Nanobody Design Against a Paenibacillus Acyltransferase

The target was an acyltransferase from Paenibacillus, possibly a single domain of it: MSGKITLGSYIHVAAYSALYGGDQGIFIEDFANISSRVSIYSISDDYSGETMTNPMVPEKYKHVTSEPIRIEKHSLIGSGSIVMPGVTIREGSSFGAFSFIKNDSNEWSINAGIPSKELKKRSMQALVLEQKWLEERGGLE

The starting nanobody, numbered sequentially like the target, was: EVQLVESGGGLVQTGDSLRLSCAASGSTSSLDIMAWFRQAPGKQRELVARVDKNGGATYADFAKVRFTISRDTAKQTVYLQMSSLRPEDTAVYYCAVADPYGGYWGQGTQVTVSS

Predicted structure:
Amino acid sequence: MSGKITLGSYIHVAAYSALYGGDQGIFIEDFANISSRVSIYSISDDYSGETMTNPMVPEKYKHVTSEPIRIEKHSLIGSGSIVMPGVTIREGSSFGAFSFIKNDSNEWSINAGIPSKELKKRSMQALVLEQKWLEERGGLE
Amino acid sequence: EVQLVESGGGLVQTGDSLRLSCAASGSTSSLDIMAWFRQAPGKQRELVARVDKNGGATYADFAKVRFTISRDTAKQTVYLQMSSLRPEDTAVYYCAVADPYGGYWGQGTQVTVSS
Repeated sequence: MSGKITLGSYIHVAAYSALYGGDQGIFIEDFANISSRVSIYSISDDYSGETMTNPMVPEKYKHVTSEPIRIEKHSLIGSGSIVMPGVTIREGSSFGAFSFIKNDSNEWSINAGIPSKELKKRSMQALVLEQKWLEERGGLE
Repeated sequence: EVQLVESGGGLVQTGDSLRLSCAASGSTSSLDIMAWFRQAPGKQRELVARVDKNGGATYADFAKVRFTISRDTAKQTVYLQMSSLRPEDTAVYYCAVADPYGGYWGQGTQVTVSS
């Protein structure tokens, strides 16, 4: 983990996952689940060939993308997935293993692929189960 | 199996009001969450409003002033009252519901707001 990383409550980040927050940050909200070997890049080099890359090159010859990443409530990121700068993983969206996530997801969506695409809408049942669990613990928090 | 039927969409003018309805059939008596989402052409699907079984409502920022969600538990129906409609409200509006045993989505109803 490096750079700015902000975590909500009831978050899981599994082993061998790498979070590169940079100065723009990675923001993870409640009940998000990040599986193993997930890589989250708020910073990325220029892949177009229009500018140079790598840390040994002076900044005046580079254009590093630096954009915040938001991982909203109840999101699930499958093992081996990659998240690119500026992406918002919207509430309740899930991603199958080895997804390449370079665009915002739809709320309550099931996604997969390289690059990832929505396969179908995801059930909001998790919100019902969350509320039920919180009530059993003696509070609506 | 729960089935959802949205109605009330259509073509209206800027400043008009519309009321969307979504009736749930095939469910037992208690849907814990009922909600409206929308998706405009070329944009991400977004929550409009959500209401729980106790009547507690959550609104997206754009909807807080102009839209009202309500539910009729006896009819298992959720409503979205939309006021002061604008061209940017043009979208397919989807009903979604959930209980402890499942979550379900409607097919959507088109709302088009002309200038």

Nothing was measured in a laboratory; every structure and outcome came from computational prediction.

Trial 1 changed the nanobody's D to W at position 32 and G to H at position 103. D32, in CDR1, had rested against target V128, while G103, in CDR3, made a backbone hydrogen bond to target S123. The predicted effect was strongly negative, and no reliable complex emerged. Either larger side chain might have crowded the interface.

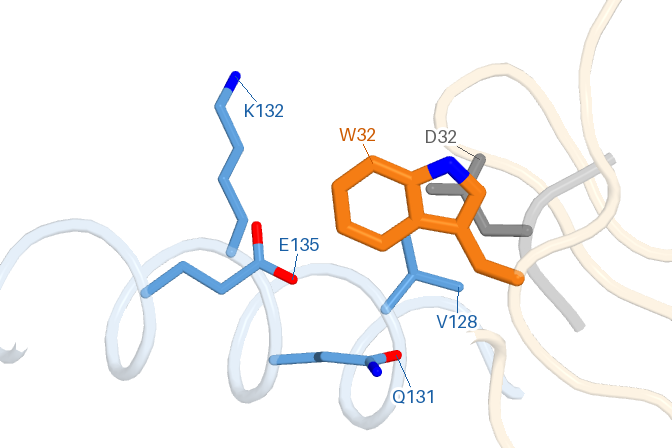
D to W at position 32 near target V128, Q131, K132 and E135, with the old side chain gray, the new one orange and target residues blue. In every panel, a dashed line is a polar contact in that particular model; the description keeps to bonds found in a majority of the models.

Trial 2 changed I to L at position 33 and G to K at position 102. I33 had packed against target L127 and V128; G102 grazed S123 and Q125. Predicted binding was essentially unchanged, so neither mutation was kept. L33 held only L127, while the binder's K102 and Y101 gained backbone hydrogen bonds to Q125, perhaps balancing the loss.

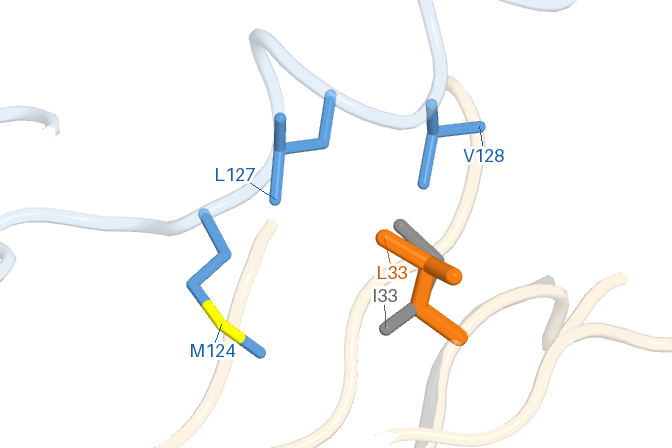
I to L at position 33, with target M124, L127 and V128.

Trial 3 combined P to I at position 100 with G to L at position 102. In CDR3, P100 had touched target V128 and hydrogen-bonded through its backbone to Q125, which G102 also brushed. The pair was expected to reduce affinity sharply. With no trustworthy pose, I could not say which replacement was responsible.

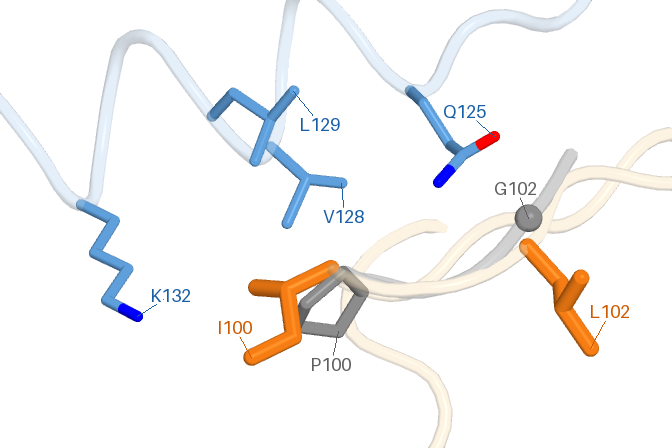
P to I at position 100 and G to L at position 102, with target Q125, V128, L129 and K132.

Trial 4 changed D to E at position 32, R to S at position 50 and G to L at position 102. D32 had touched target V128, and G102 lay beside S123 and Q125. R50, in CDR2, formed a salt bridge with target E91 and leaned on L127. Predicted binding was greatly reduced, with no dependable pose. Serine has neither arginine's charge nor its reach, making it a plausible culprit.

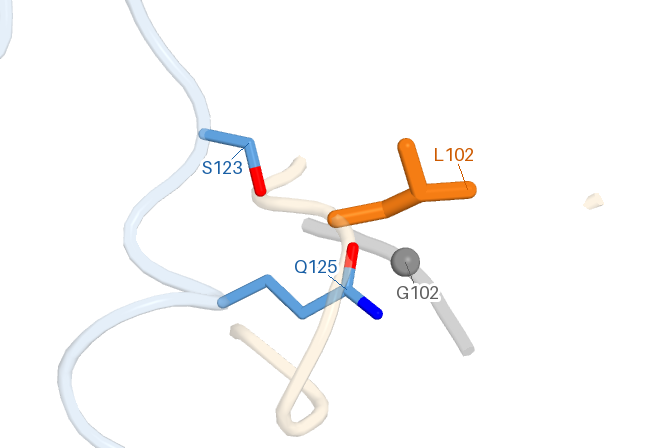
G to L at position 102, overlaid on the earlier design's pose, with target S123 and Q125.

Trial 5 changed D to M at position 52, a CDR2 site without steady contact, and P to T at position 100, which had engaged target Q125 and V128. The predicted effect was positive, and this became the current lead. M52 just reached Q131, and T100 kept the backbone bond to Q125, although binder L47 lost its bond to target E107. These contacts did not explain the gain.

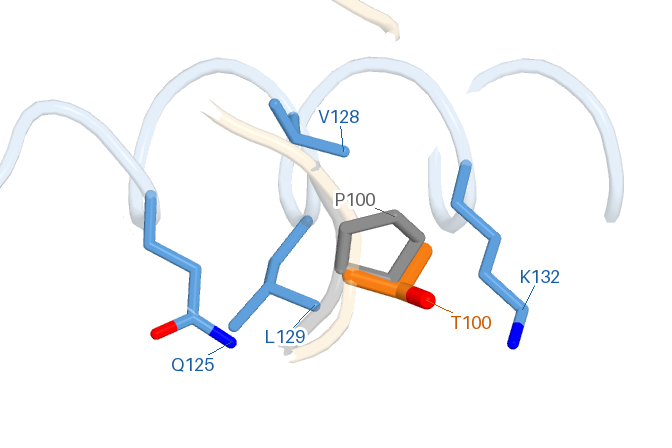
P to T at position 100, with target Q125, V128, L129 and K132.

Trial 6 changed R to N at position 50 and D to E at position 99. R50 had held target E91 and L127, whereas D99 only skimmed Q125 and V128. A large loss of affinity was predicted, and the complex could not be placed reliably. Neutral asparagine cannot form the salt bridge, though the longer acid at 99 may also have mattered.

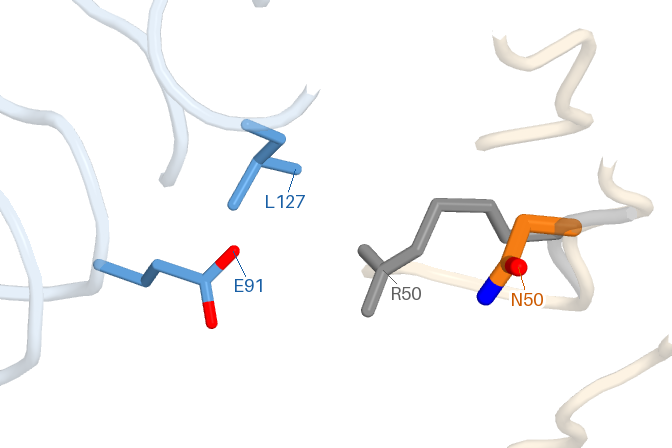
R to N at position 50, overlaid on the earlier design's pose, with target E91 and L127.

Trial 7 paired I to L at position 33 with D to N at position 99. I33 had lain against target L127 and V128, with D99 lightly touching Q125 and V128. Predicted binding improved, and both mutations entered the current lead. L33 now reached M124 as well, binder W105 joined it there as A98 withdrew, and M52 settled against target Q131. Better hydrophobic packing may have helped, but leucine had brought no gain in trial 2, so removing the charge at 99 could have contributed.

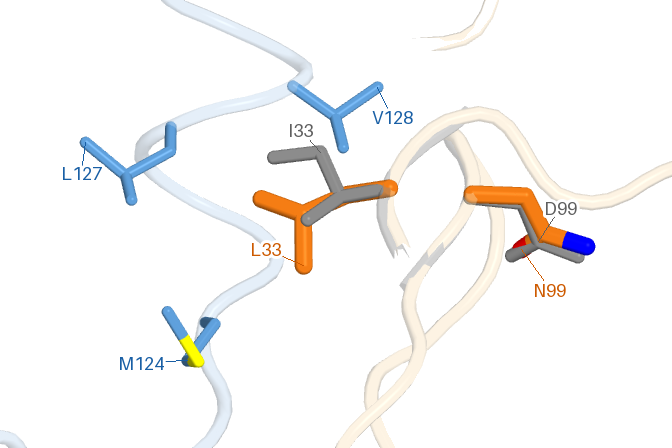
I to L at position 33 and D to N at position 99, with target M124, L127 and V128.

Trial 8 changed K to Y at position 53 and G to H at position 102. K53, in CDR2, had no steady partner, and G102 grazed target S123 and Q125. The predicted effect was neutral, and the current lead stayed. Y53 lay along the target helix at Q131, K132 and E135, hydrogen-bonding to E135, while H102 remained peripheral. Extra contacts evidently did not guarantee a gain.

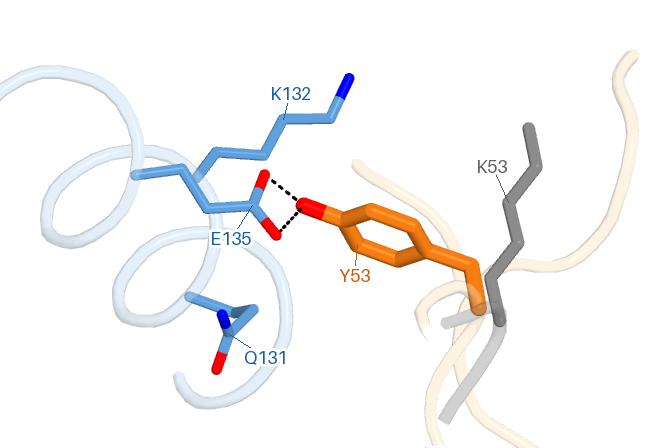
K to Y at position 53, with target Q131, K132 and E135.

Trial 9 changed L to I at position 33 and A to V at position 98. L33 had covered target M124, L127 and V128; A98 lightly touched M124, Q125 and V128. Predicted binding fell steeply. I33 kept the same partners and V98 pressed against M124 and Q125, but the binder lost its T100 bond to Q125 and its W105 and M52 packing on M124 and Q131, respectively. Since isoleucine had served in earlier leads, I suspected that valine's bulk displaced CDR3.

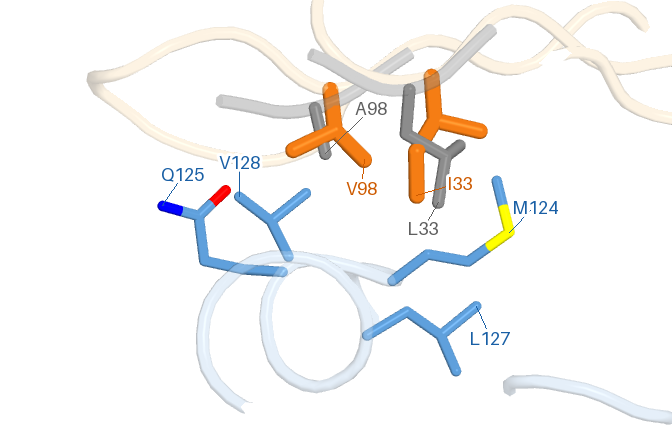
L to I at position 33 and A to V at position 98, with target M124, Q125, L127 and V128.

Trial 10 changed L to M at position 33, on the target's M124, L127 and V128 patch, and G to Y at position 103, whose backbone had bonded to S123. The predicted effect was strongly negative, leaving no credible pose. A ring may not fit where the backbone approaches so closely, although methionine could have shared the blame.

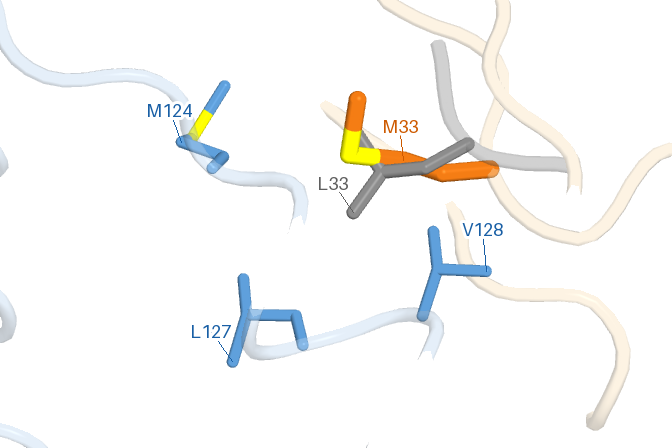
L to M at position 33, with target M124, L127 and V128.

Trial 11 changed R to K at position 50 and A to G at position 98. R50 had engaged target E91 and L127, and A98 skimmed M124, Q125 and V128. These mutations were expected to reduce affinity greatly. K50 lost the salt bridge and scarcely reached L127, while G98 only brushed V128. Positive charge alone seemed insufficient at 50, though glycine might also have loosened CDR3.

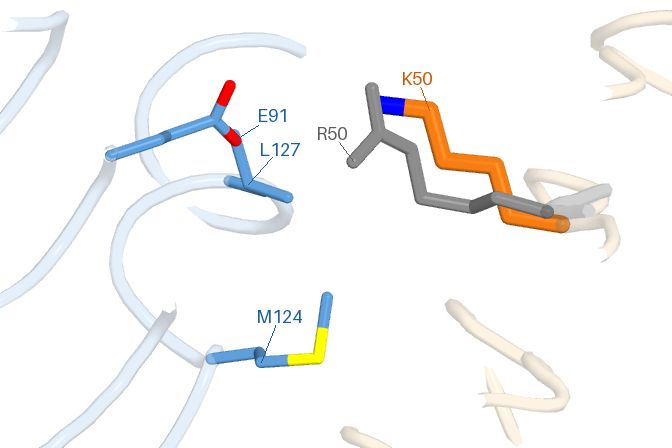
R to K at position 50, with target E91, M124 and L127.

Trial 12 changed S to D at position 29, K to Y at position 53 and V to I at position 97. None had steadily contacted the target. The combination was expected to enhance affinity and became the current lead. Y53 again met target Q131, K132 and E135, binder M52 shifted from Q131 onto L127 and V128, and binder N54 reached Q131. D29 and I97 made no steady contact, but given trial 8, their indirect help could not be excluded.

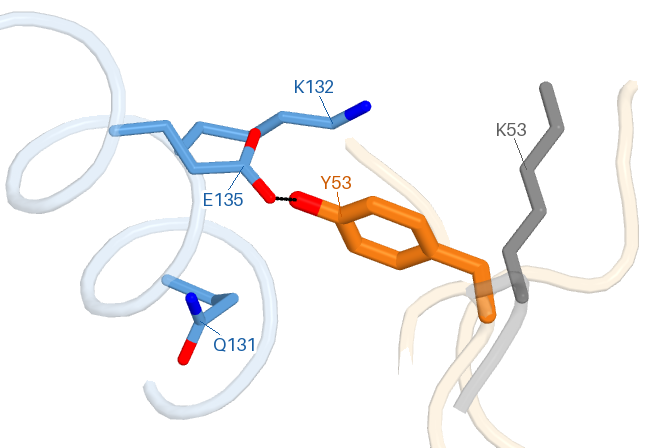
K to Y at position 53, with target Q131, K132 and E135.

Trial 13 changed N to K at position 99 and G to N at position 102. Both had grazed target Q125, with N99 also near V128 and G102 near S123. Predicted binding was much reduced. The replacements remained marginal, and although binder D32 gained a salt bridge to K132, M52, N54 and T100 lost packing on target L127, Q131 and L129, respectively. The nanobody seemed to have shifted on the helix.

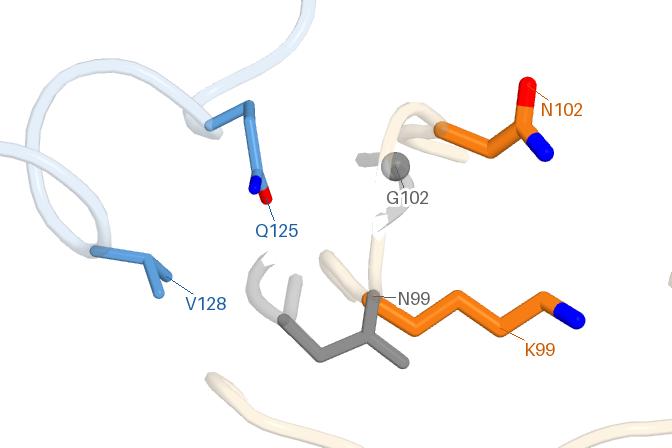
N to K at position 99 and G to N at position 102, with target Q125 and V128.

Trial 14 changed L to M at position 33 and R to G at position 50. Both had touched target L127, with L33 also on M124 and R50 paired with E91. The predicted effect was severely negative, and no convincing complex formed. Glycine removed the salt-bridging side chain altogether, though methionine's part remained unresolved.

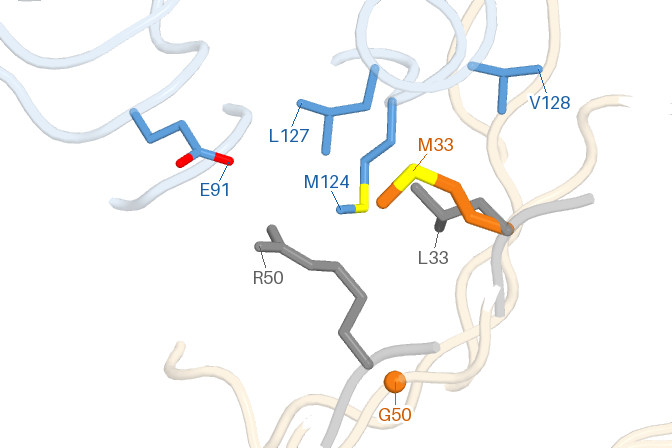
L to M at position 33 and R to G at position 50, overlaid on the earlier design's pose, with target E91, M124, L127 and V128.

Trial 15 changed M to D at position 52 and Y to S at position 53. M52 had covered target L127 and V128, and Y53 spanned Q131, K132 and E135. Predicted binding was reduced. D52 only brushed Q131, to which S53 made a hydrogen bond. Short polar side chains probably could not replace the broad packing of methionine and tyrosine.

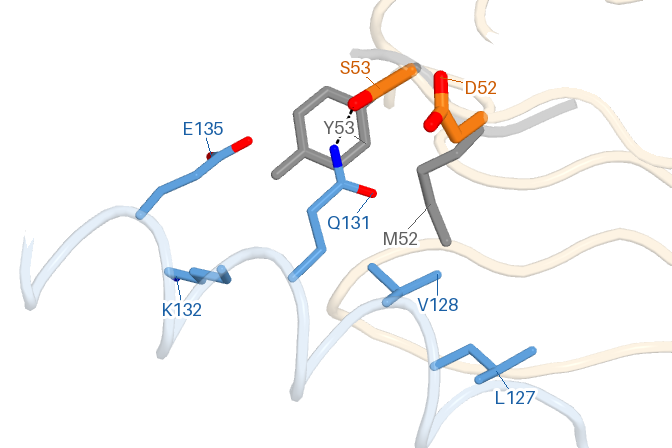
M to D at position 52 and Y to S at position 53, with target L127, V128, Q131, K132 and E135.

Trial 16 changed Y to K at position 53, which had engaged target Q131, K132 and E135, and G to L at position 102, beside S123 and Q125. The predicted effect was negative. K53 found no steady partner, its neighbor N54 lost Q131 and E135, and L102 only grazed Q125. This suggested that tyrosine helped seat CDR2, although leucine's cost was not separated.

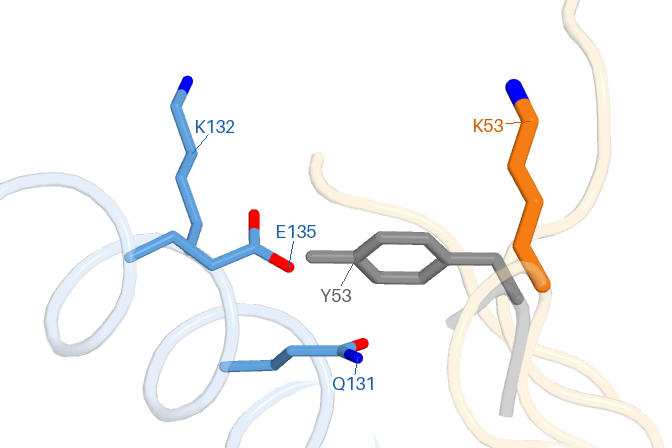
Y to K at position 53, with target Q131, K132 and E135.

Trial 17 changed N to F at position 99 and G to H at position 103. N99 had skimmed target Q125 and V128, and G103 bonded to S123. Expected affinity dropped sharply. F99 hardly touched Q125, and H103 leaned on S123 without the backbone bond. Binder T100 lost its bond to Q125 and Y94 left target K121, consistent with added bulk lifting CDR3 away.

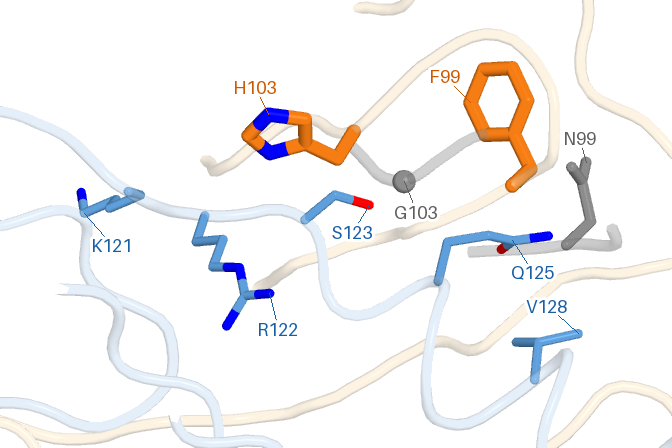
N to F at position 99 and G to H at position 103, with target K121, R122, S123, Q125 and V128.

Trial 18 changed Y to Q at position 101, which had brushed target Q125, and G to A at position 103, the backbone partner of S123. Predicted binding was greatly reduced. Q101 made no steady contact, A103 traded the hydrogen bond for packing, and framework residues F37 and Y94 lost target E107 and K121. Even a methyl group may have been too much at 103, though losing tyrosine could also have hurt.

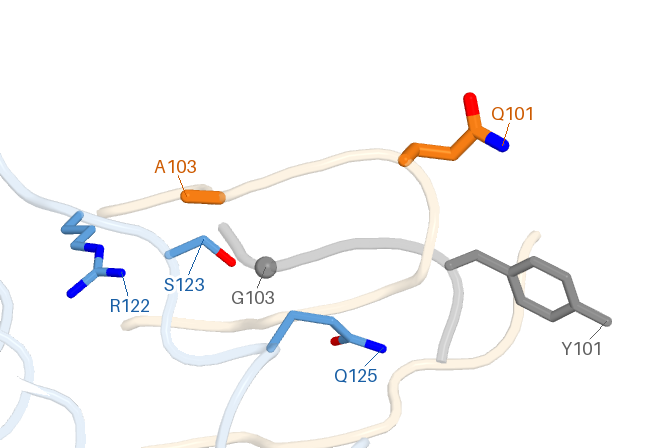
Y to Q at position 101 and G to A at position 103, with target R122, S123 and Q125.

The best design came from trial 12. It carried D29, L33, M52, Y53, I97, N99 and T100, and was predicted to bind far better than the start, with a confidently modelled interface: EVQLVESGGGLVQTGDSLRLSCAASGSTDSLDLMAWFRQAPGKQRELVARVMYNGGATYADFAKVRFTISRDTAKQTVYLQMSSLRPEDTAVYYCAIANTYGGYWGQGTQVTVSS

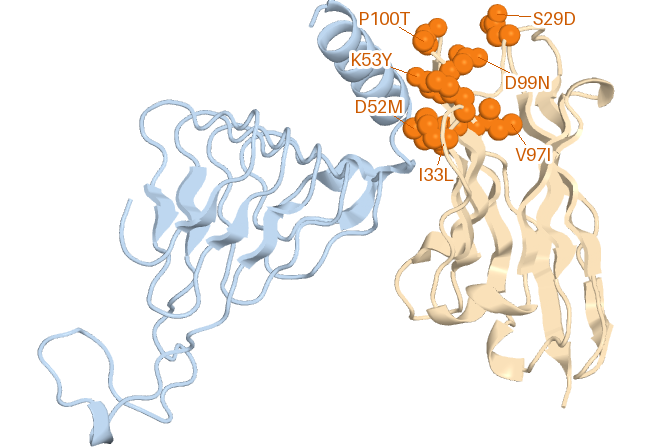
The final complex, with the target pale blue, the binder pale orange and side chains differing from the start as orange spheres.

So what did this target want? The predictions favored hydrophobic side chains, L33 and M52, against the target's M124, L127 and V128 patch, with binder Y53 and N54 reaching its polar Q131 and E135. They favored arginine at 50 for target E91, glycine at 103 for the backbone bond to S123, and a T100 backbone bond to Q125. The unmutated framework supplied the rest: F37, Y94 and W105 packed around target E107, K121 and M124, while Q44 and R45 bonded to the loop from D104 to W108, and R45 paired with E118.

The predictions argued against replacing R50 or G103, altering A98, or putting long side chains at 99. Every such variant fared far worse, although each carried another mutation too. Overall, they favored broader coverage of the target helix by CDR2 while CDR3 stayed compact enough to keep its backbone hydrogen bonds.